Researcher: The target is a YchJ-like middle NTF2-like domain-containing protein from Polyangiaceae, possibly a single domain of it: MAPARDCPCCSGLQYARCCAPYHRGEREAPTAEALMRSRFSAYARKESAYVFRTLHPEHEDKKRPEAKVLREIRDATSTLKFMRLDVLDRDGPDEAGVWHVLFHARVFEKGKNRSFIELSEFAHDGVGIRYRSGKQMPAAYVTDPAGLTIAAFRAMDP

The starting design is a 68-residue minibinder: QKLTPTEKVLKELRKFLKKEVHKFPREFGQIALQYAAEDKFKKLAKKYGVKNDHILLYRFVQKFLKSQ

Modelled complex:
């Protein structure tokens, strides 16, 4: 059982020494993985403003009214328990300046398993690394999530 | 022409998804809608005597999202 003050991002660090400075706006996440972890912990801790603030300008939610998006985030996550994050693979930056992170999120809703695999894209917006898009699949559709690579995920016919 | 049991399920599921799709931010829209569809499909499949088929359901939701 993890200690109560461990960061929800599953880095093994305490929240105060892991994602808290990012959530408080004291520092920018230095890598795509750090950003992805900080966004997962923000969801777990209901830091919805951070979730919105770290979206890339090209993300569809950035093209919508902020207040509406924040309400949707709060409502959509109000019944979710973010239990575990496992980073499976990563690459980048490519020639276009894009990073990818493949992760397994273990998430439950009122006892129901809502876990998923996501391949996320990140790019710099001039201020910091930002979340640009993600392709998601129910975790149950993947036979062995722990061994999954970006190449293998892309080879699936979504 | 008569609709098959599966076609009846998918017709009702589409109506459900049209209502649900606007409840979520775009970031979670794909996976949230997929799980909402699975819950609803389970009920409709029982109603019409249709076997559970998550591959069919996954492809149906993906096609629905592309049409939105």
């Amino acid at each position: 059982m993890a200690p109560a003050r461990d960061c929800p991002c599953c880095s093994g660090l305490q929240y105060a020494r892991c994602c808290a400075p990012y959530h408080r706006g004291e520092r920018e996440a230095p890598t795509a993985e750090a950003l992805m972890r900080s966004r997962f912990s923000a969801y777990a801790r209901k830091e919805s403003a951070y979730v919105f603030r770290t979206l890339h300008p090209e993300h569809e939610d950035k093209k919508r009214p902020e207040a509406k998006v924040l309400r949707e985030i709060r409502d959509a996550t109000s019944t979710l328990k973010f239990m575990r994050l496992d980073v499976l693979d990563r690459d980048g930056p490519d020639e276009a300046g894009v990073w990818h992170v493949l992760f397994h999120a273990r998430v439950f809703e009122k006892g129901k398993n809502r876990s998923f695999i996501e391949l996320s894209e990140f790019a710099h917006d001039g201020v910091g690394i930002r979340y640009r898009s993600g392709k998601q699949m129910p975790a149950a559709y993947v036979t062995d999530p722990a061994g999954l690579t970006i190449a293998a995920f892309r080879a699936m016919d979504p | 022409q008569k609709l098959t049991p599966t076609e009846k399920v998918l017709k009702e599921l589409r109506k459900f998804l049209k209502k649900e799709v606007h409840k979520f931010p775009r970031e979670f829209g794909q996976i949230a809608l997929q799980y909402a569809a699975e819950d609803k499909f389970k009920k409709l499949a029982k109603k019409y005597g249709v076997k559970n088929d998550h591959i069919l359901l996954y492809r149906f939701v993906q096609k629905f999202l592309k049409s939105q």

Where does it sit?

Modeller: Every structure and outcome here is predicted by a model, not measured in an experiment. The binder's loop, Pro25 to Glu27, meets target helices bearing Arg39, Tyr43, Asp61 and Glu72. Its helix 2 lies against target strands at Phe116 and Gln136 to Pro138, while its helix 3 reaches target Tyr141 and Pro158.

Researcher: Call the best design so far the parent. What does I31L do, in helix 2?

Modeller: It is expected to hurt. Leucine keeps the contacts with target Phe116, Gln136 and Pro138 but loses Met137. Both side chains are hydrophobic and equal in size, so shape probably matters.

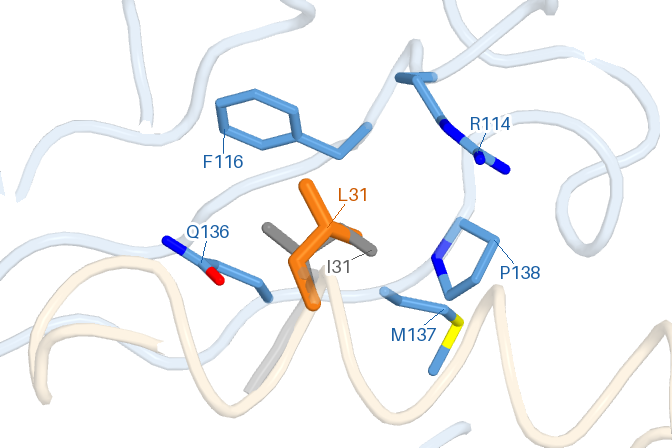
I31L near target Phe116, Met137 and Pro138, with the old side chain gray, the new one orange and target residues blue. Dashes in these pictures mark polar contacts in a single prediction; the text counts only contacts that most of the models share.

Researcher: And P25V in the loop, with Q30N in helix 2?

Modeller: Predicted affinity falls. Valine rests against target Glu72 and Ile73 as proline does, but the shorter asparagine loses glutamine's hydrogen bond to the backbone of target Gln136. Lost reach may be the cause, though neither mutation is isolated.

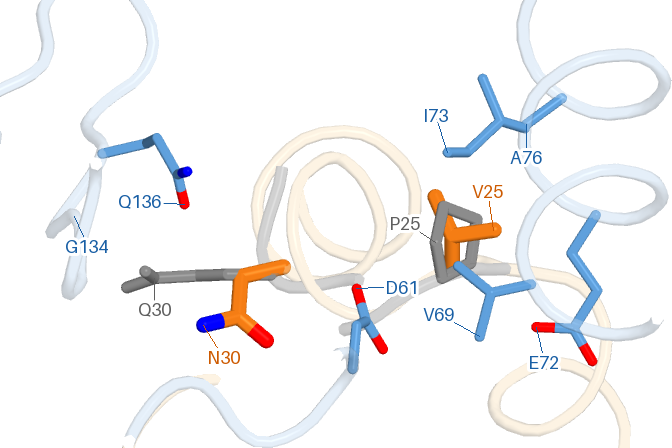
P25V and Q30N near target Glu72, Ile73 and Gln136.

Researcher: What about Y35Q, further along helix 2?

Modeller: It is predicted to be neutral. Tyrosine lies against target Arg114 and Pro138 and hydrogen-bonds to the Ser115 backbone. Glutamine instead bonds to target Arg114 and the Asn113 backbone, which may offset losing the ring.

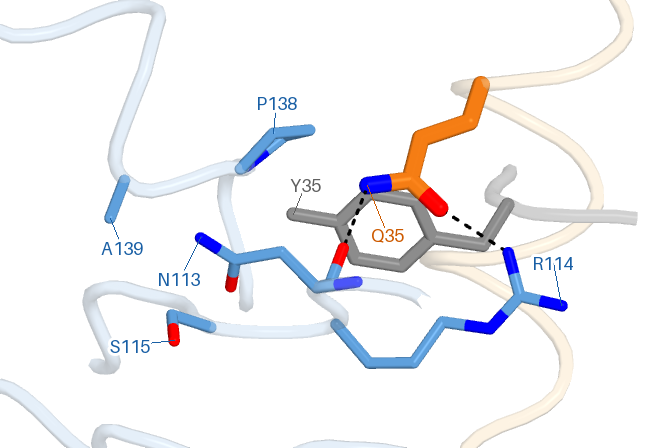
Y35Q beside target Asn113, Arg114 and Ser115.

Researcher: How does Q34W fare, next door?

Modeller: Predicted affinity hardly moves. Glutamine touches only target Pro138, while tryptophan adds Met137, Tyr141 and a hydrogen bond to the Gln136 backbone. However, binder His54 loses target Tyr141, so the bulky ring may be trading one contact for another.

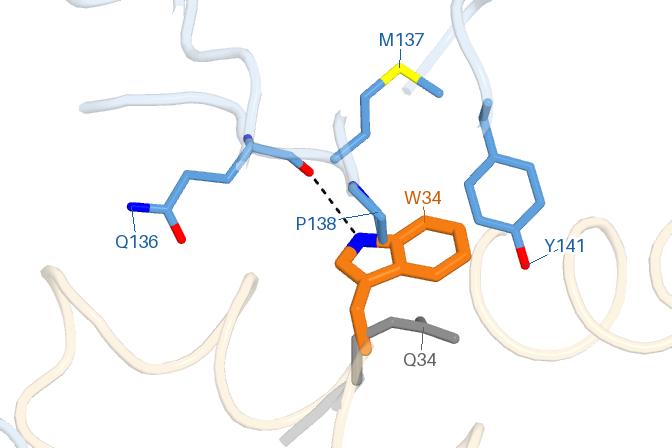
Q34W among target Gln136, Met137, Pro138 and Tyr141.

Researcher: What of R26K in the loop, with F28A at the start of helix 2?

Modeller: The predicted effect is negative. Lysine keeps the charge but loses the backbone hydrogen bond to target Asp61. Alanine cannot replace phenylalanine's packing against target Tyr43, Phe82 and Phe116. Either loss could be responsible.

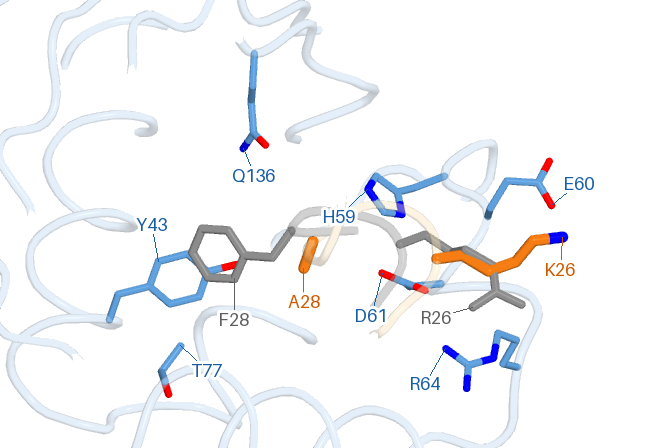
R26K and F28A near target Tyr43, Glu60, Asp61 and Arg64.

Researcher: And Q30E with Y35V, both in helix 2?

Modeller: This mutant is predicted to destabilize the complex severely. In the parent, Gln30 and Tyr35 hydrogen-bond to the target backbone at Gln136 and Ser115. Neither glutamate nor valine normally donates a side-chain hydrogen bond, which might matter, but the mutant cannot be placed reliably, so its contacts are unknown.

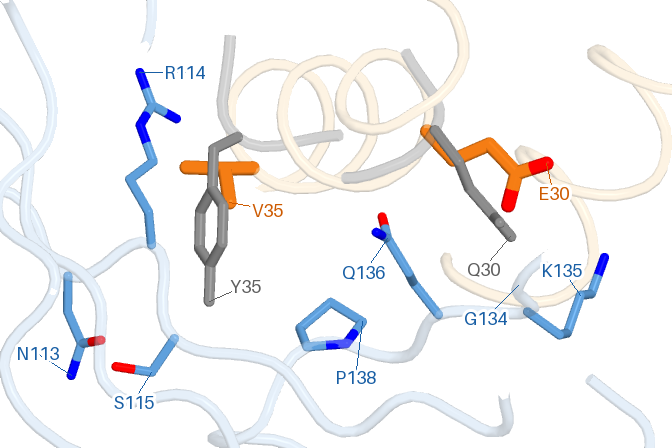
Q30E and Y35V with target Arg114, Ser115 and Gln136.

Researcher: What happens with I31R?

Modeller: It is predicted to be deleterious. Arginine retains target Phe116 and Gln136 but gives up Met137 and Pro138. Its charged tip probably suits this nonpolar patch poorly.

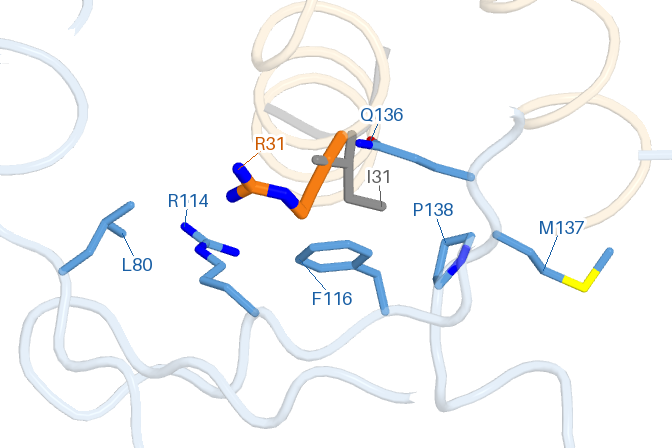
I31R beside target Phe116, Gln136, Met137 and Pro138.

Researcher: How about E27N with F28Y, where the loop joins helix 2?

Modeller: The predicted effect is negligible. Binder Glu27's salt bridge to target Arg39 and hydrogen bond to Tyr43 disappear, and the binder's ring leaves its aromatic partners for target Asp61, Val69 and Ile73. Both new residues hydrogen-bond to target Asp61, so this different arrangement may compensate.

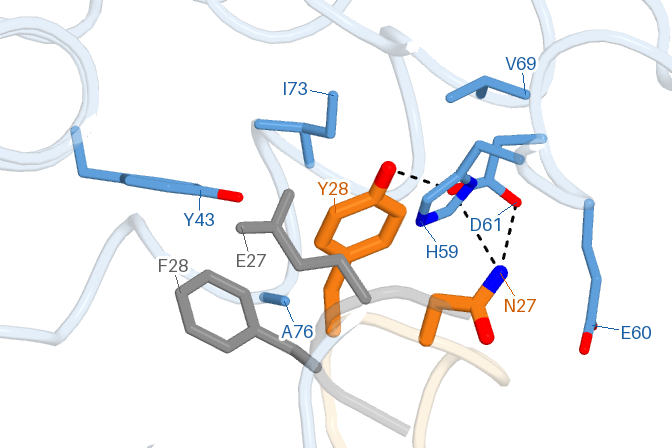
E27N and F28Y near target Tyr43, Asp61, Val69 and Ile73.

Researcher: And R26D in the loop, with Y58L in helix 3?

Modeller: The pair is predicted to be neutral. Arginine sits against target Glu60 and Asp61, close to the like-charged Arg64, whereas aspartate touches Ala76. Leucine keeps target Met137 and Pro158 but loses Tyr141. Relieved repulsion and reduced packing could cancel, or both could be unimportant.

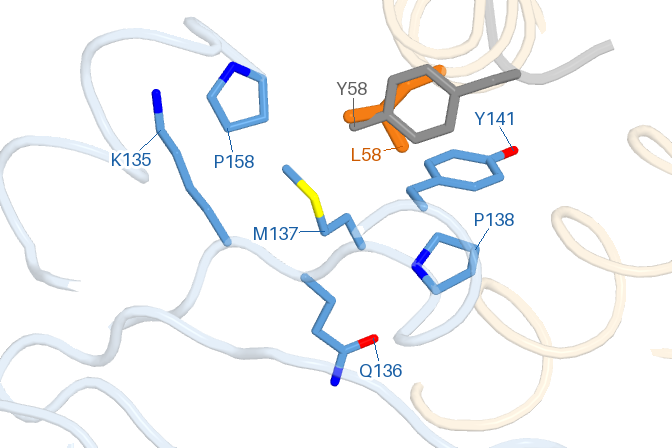
Y58L beside target Met137, Tyr141 and Pro158.

Researcher: What does E27G do alone?

Modeller: It is expected to hurt. Glycine makes no lasting contact, forfeiting the salt bridge to target Arg39 and the contacts with Tyr43 and Tyr131. Unlike the earlier asparagine, it offers no replacement hydrogen bond, which may explain the difference.

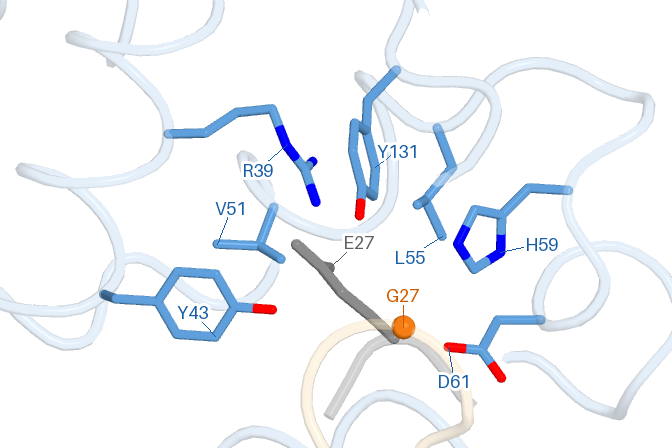
E27G near target Arg39, Tyr43 and Tyr131.

Researcher: And I31Q?

Modeller: Predicted affinity falls sharply. No dependable bound arrangement emerges to compare with isoleucine's packing on target Phe116, Met137 and Pro138. A polar amide is plausibly costly to bury there, although the leucine mutant suggests that hydrophobicity alone is insufficient.

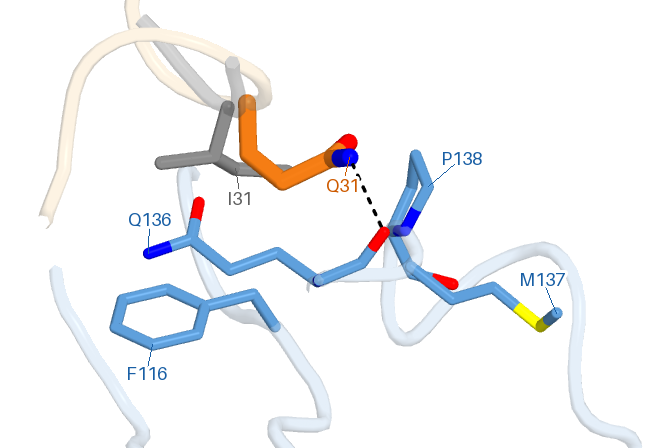
I31Q with target Phe116, Gln136, Met137 and Pro138.

Researcher: The parent is still the starting design, then. What about Y58W with Q62M, in helix 3?

Modeller: They are predicted to stabilize the complex, and this mutant becomes the parent. Tryptophan keeps tyrosine's contacts with target Met137, Tyr141 and Pro158 and adds Pro138. Binder position 62 only grazes the target, at Lys135 before and Pro158 after. The broader ring is a plausible explanation, but the two mutations cannot be credited separately.

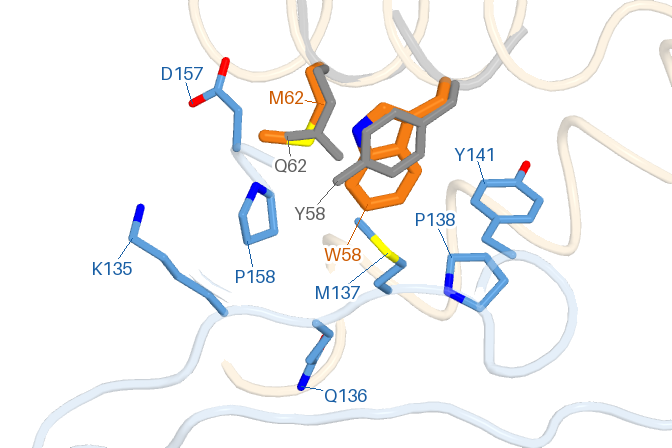
Y58W and Q62M near target Met137, Pro138, Tyr141 and Pro158.

Researcher: On that parent, how does F28L fare?

Modeller: The predicted effect is negative. In this parent, Phe28 packs only against target Tyr43, and leucine does too, so the contacts do not explain the result. A flat ring may simply fit better.

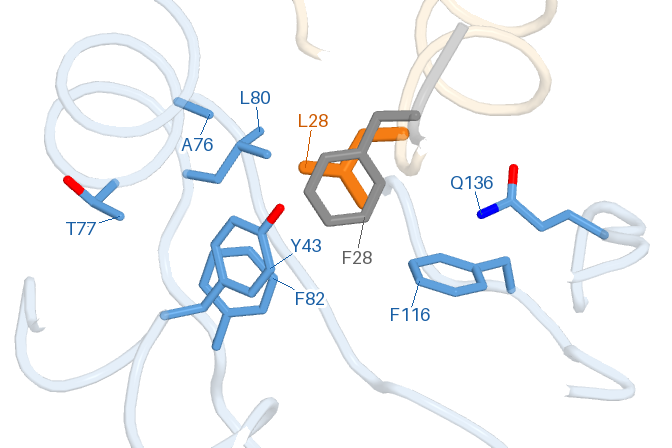
F28L near target Tyr43, Phe82 and Phe116.

Researcher: And R26G in the loop?

Modeller: Predicted affinity rises, so the mutation is carried forward. Arginine touches target Glu60, Asp61 and Arg64, with a backbone hydrogen bond to Asp61, while glycine scarcely meets the target. Meanwhile binder Phe28 gains target Ala76, Leu80 and Phe82. Removing a positive charge beside target Arg64 may ease repulsion, and a more flexible loop may let the ring settle.

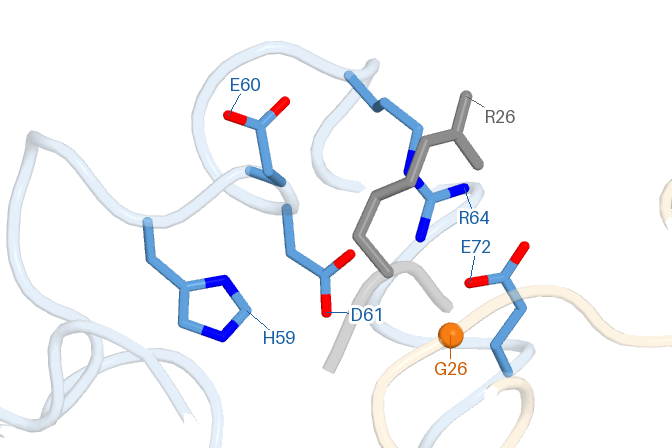
R26G beside target Glu60, Asp61 and Arg64.

Researcher: What about Y35I in helix 2, with H54V in helix 3?

Modeller: Together they are predicted to be strongly deleterious. Isoleucine keeps target Arg114 but loses Pro138 and the hydrogen bond to the Ser115 backbone. Valine touches target Tyr141, as histidine does. Binder Gln30 and Ile31 also lose hydrogen bonds to target Gly134 and Gln136, suggesting that helix 2 shifts, though either mutation could contribute.

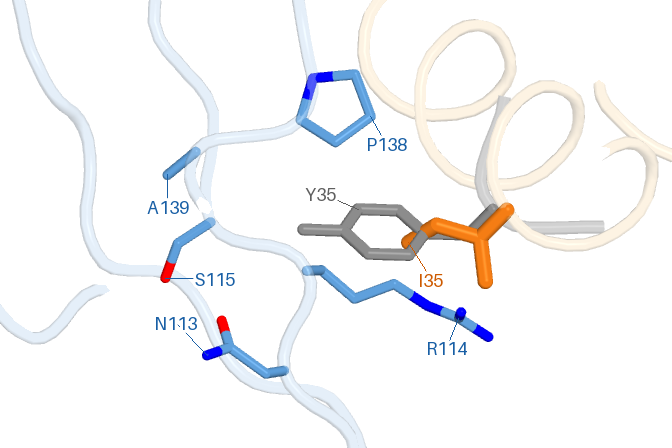
Y35I near target Arg114, Ser115 and Pro138.

Researcher: And E38N, in helix 2?

Modeller: It is expected to make little difference, so the parent stays. Asparagine still touches target Tyr141 but loses glutamate's hydrogen bond to it. New bonds from binder Gln34 and Tyr35, to target Tyr141 and Ala139 respectively, may compensate.

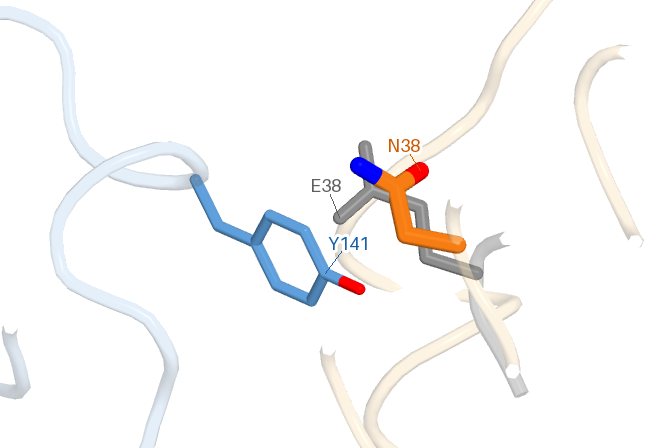
E38N beside target Tyr141.

Researcher: Which design is best overall?

Modeller: The one carrying R26G, Y58W and Q62M, whose predicted affinity is far above that of the start: QKLTPTEKVLKELRKFLKKEVHKFPGEFGQIALQYAAEDKFKKLAKKYGVKNDHILLWRFVMKFLKSQ

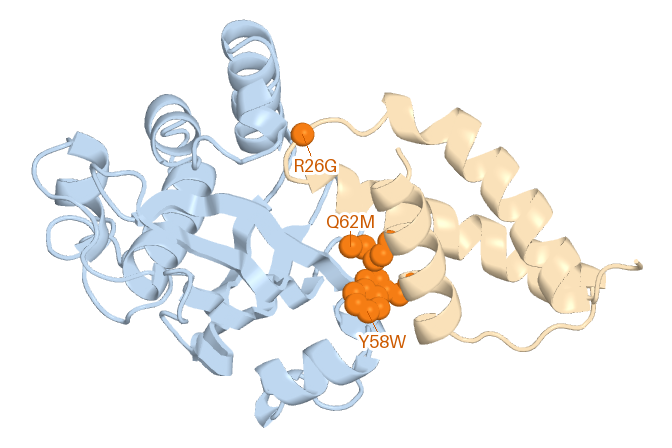
The final complex, with the target pale blue, the binder pale orange and R26G, Y58W and Q62M as orange spheres.

Researcher: What does this target want from a binder?

Modeller: The predictions favor a hydrophobic center, with binder Ile31 against target Phe116 and Pro138 and an aromatic ring at binder position 28. In helix 3 they favor Trp58 paired with Met62, the tryptophan lying among target Met137, Tyr141 and Phe153 in the final model.

Around that center, they favor side chains that can hydrogen-bond: Glu27 facing target Arg39 and Tyr43, Gln30 reaching the target strand's backbone, and tyrosine or glutamine at binder position 35. The case for positions 30 and 35 rests largely on double mutants, and Asn27 is tolerated alongside Tyr28. Binder position 26 does better with glycine than arginine, while 34 and 38 each accept a substitution.

The predictions argue against leucine, arginine or glutamine at binder position 31, removing the ring at 28, glycine at 27 and, less certainly, valine or isoleucine at 35 or a positive charge beside target Arg64.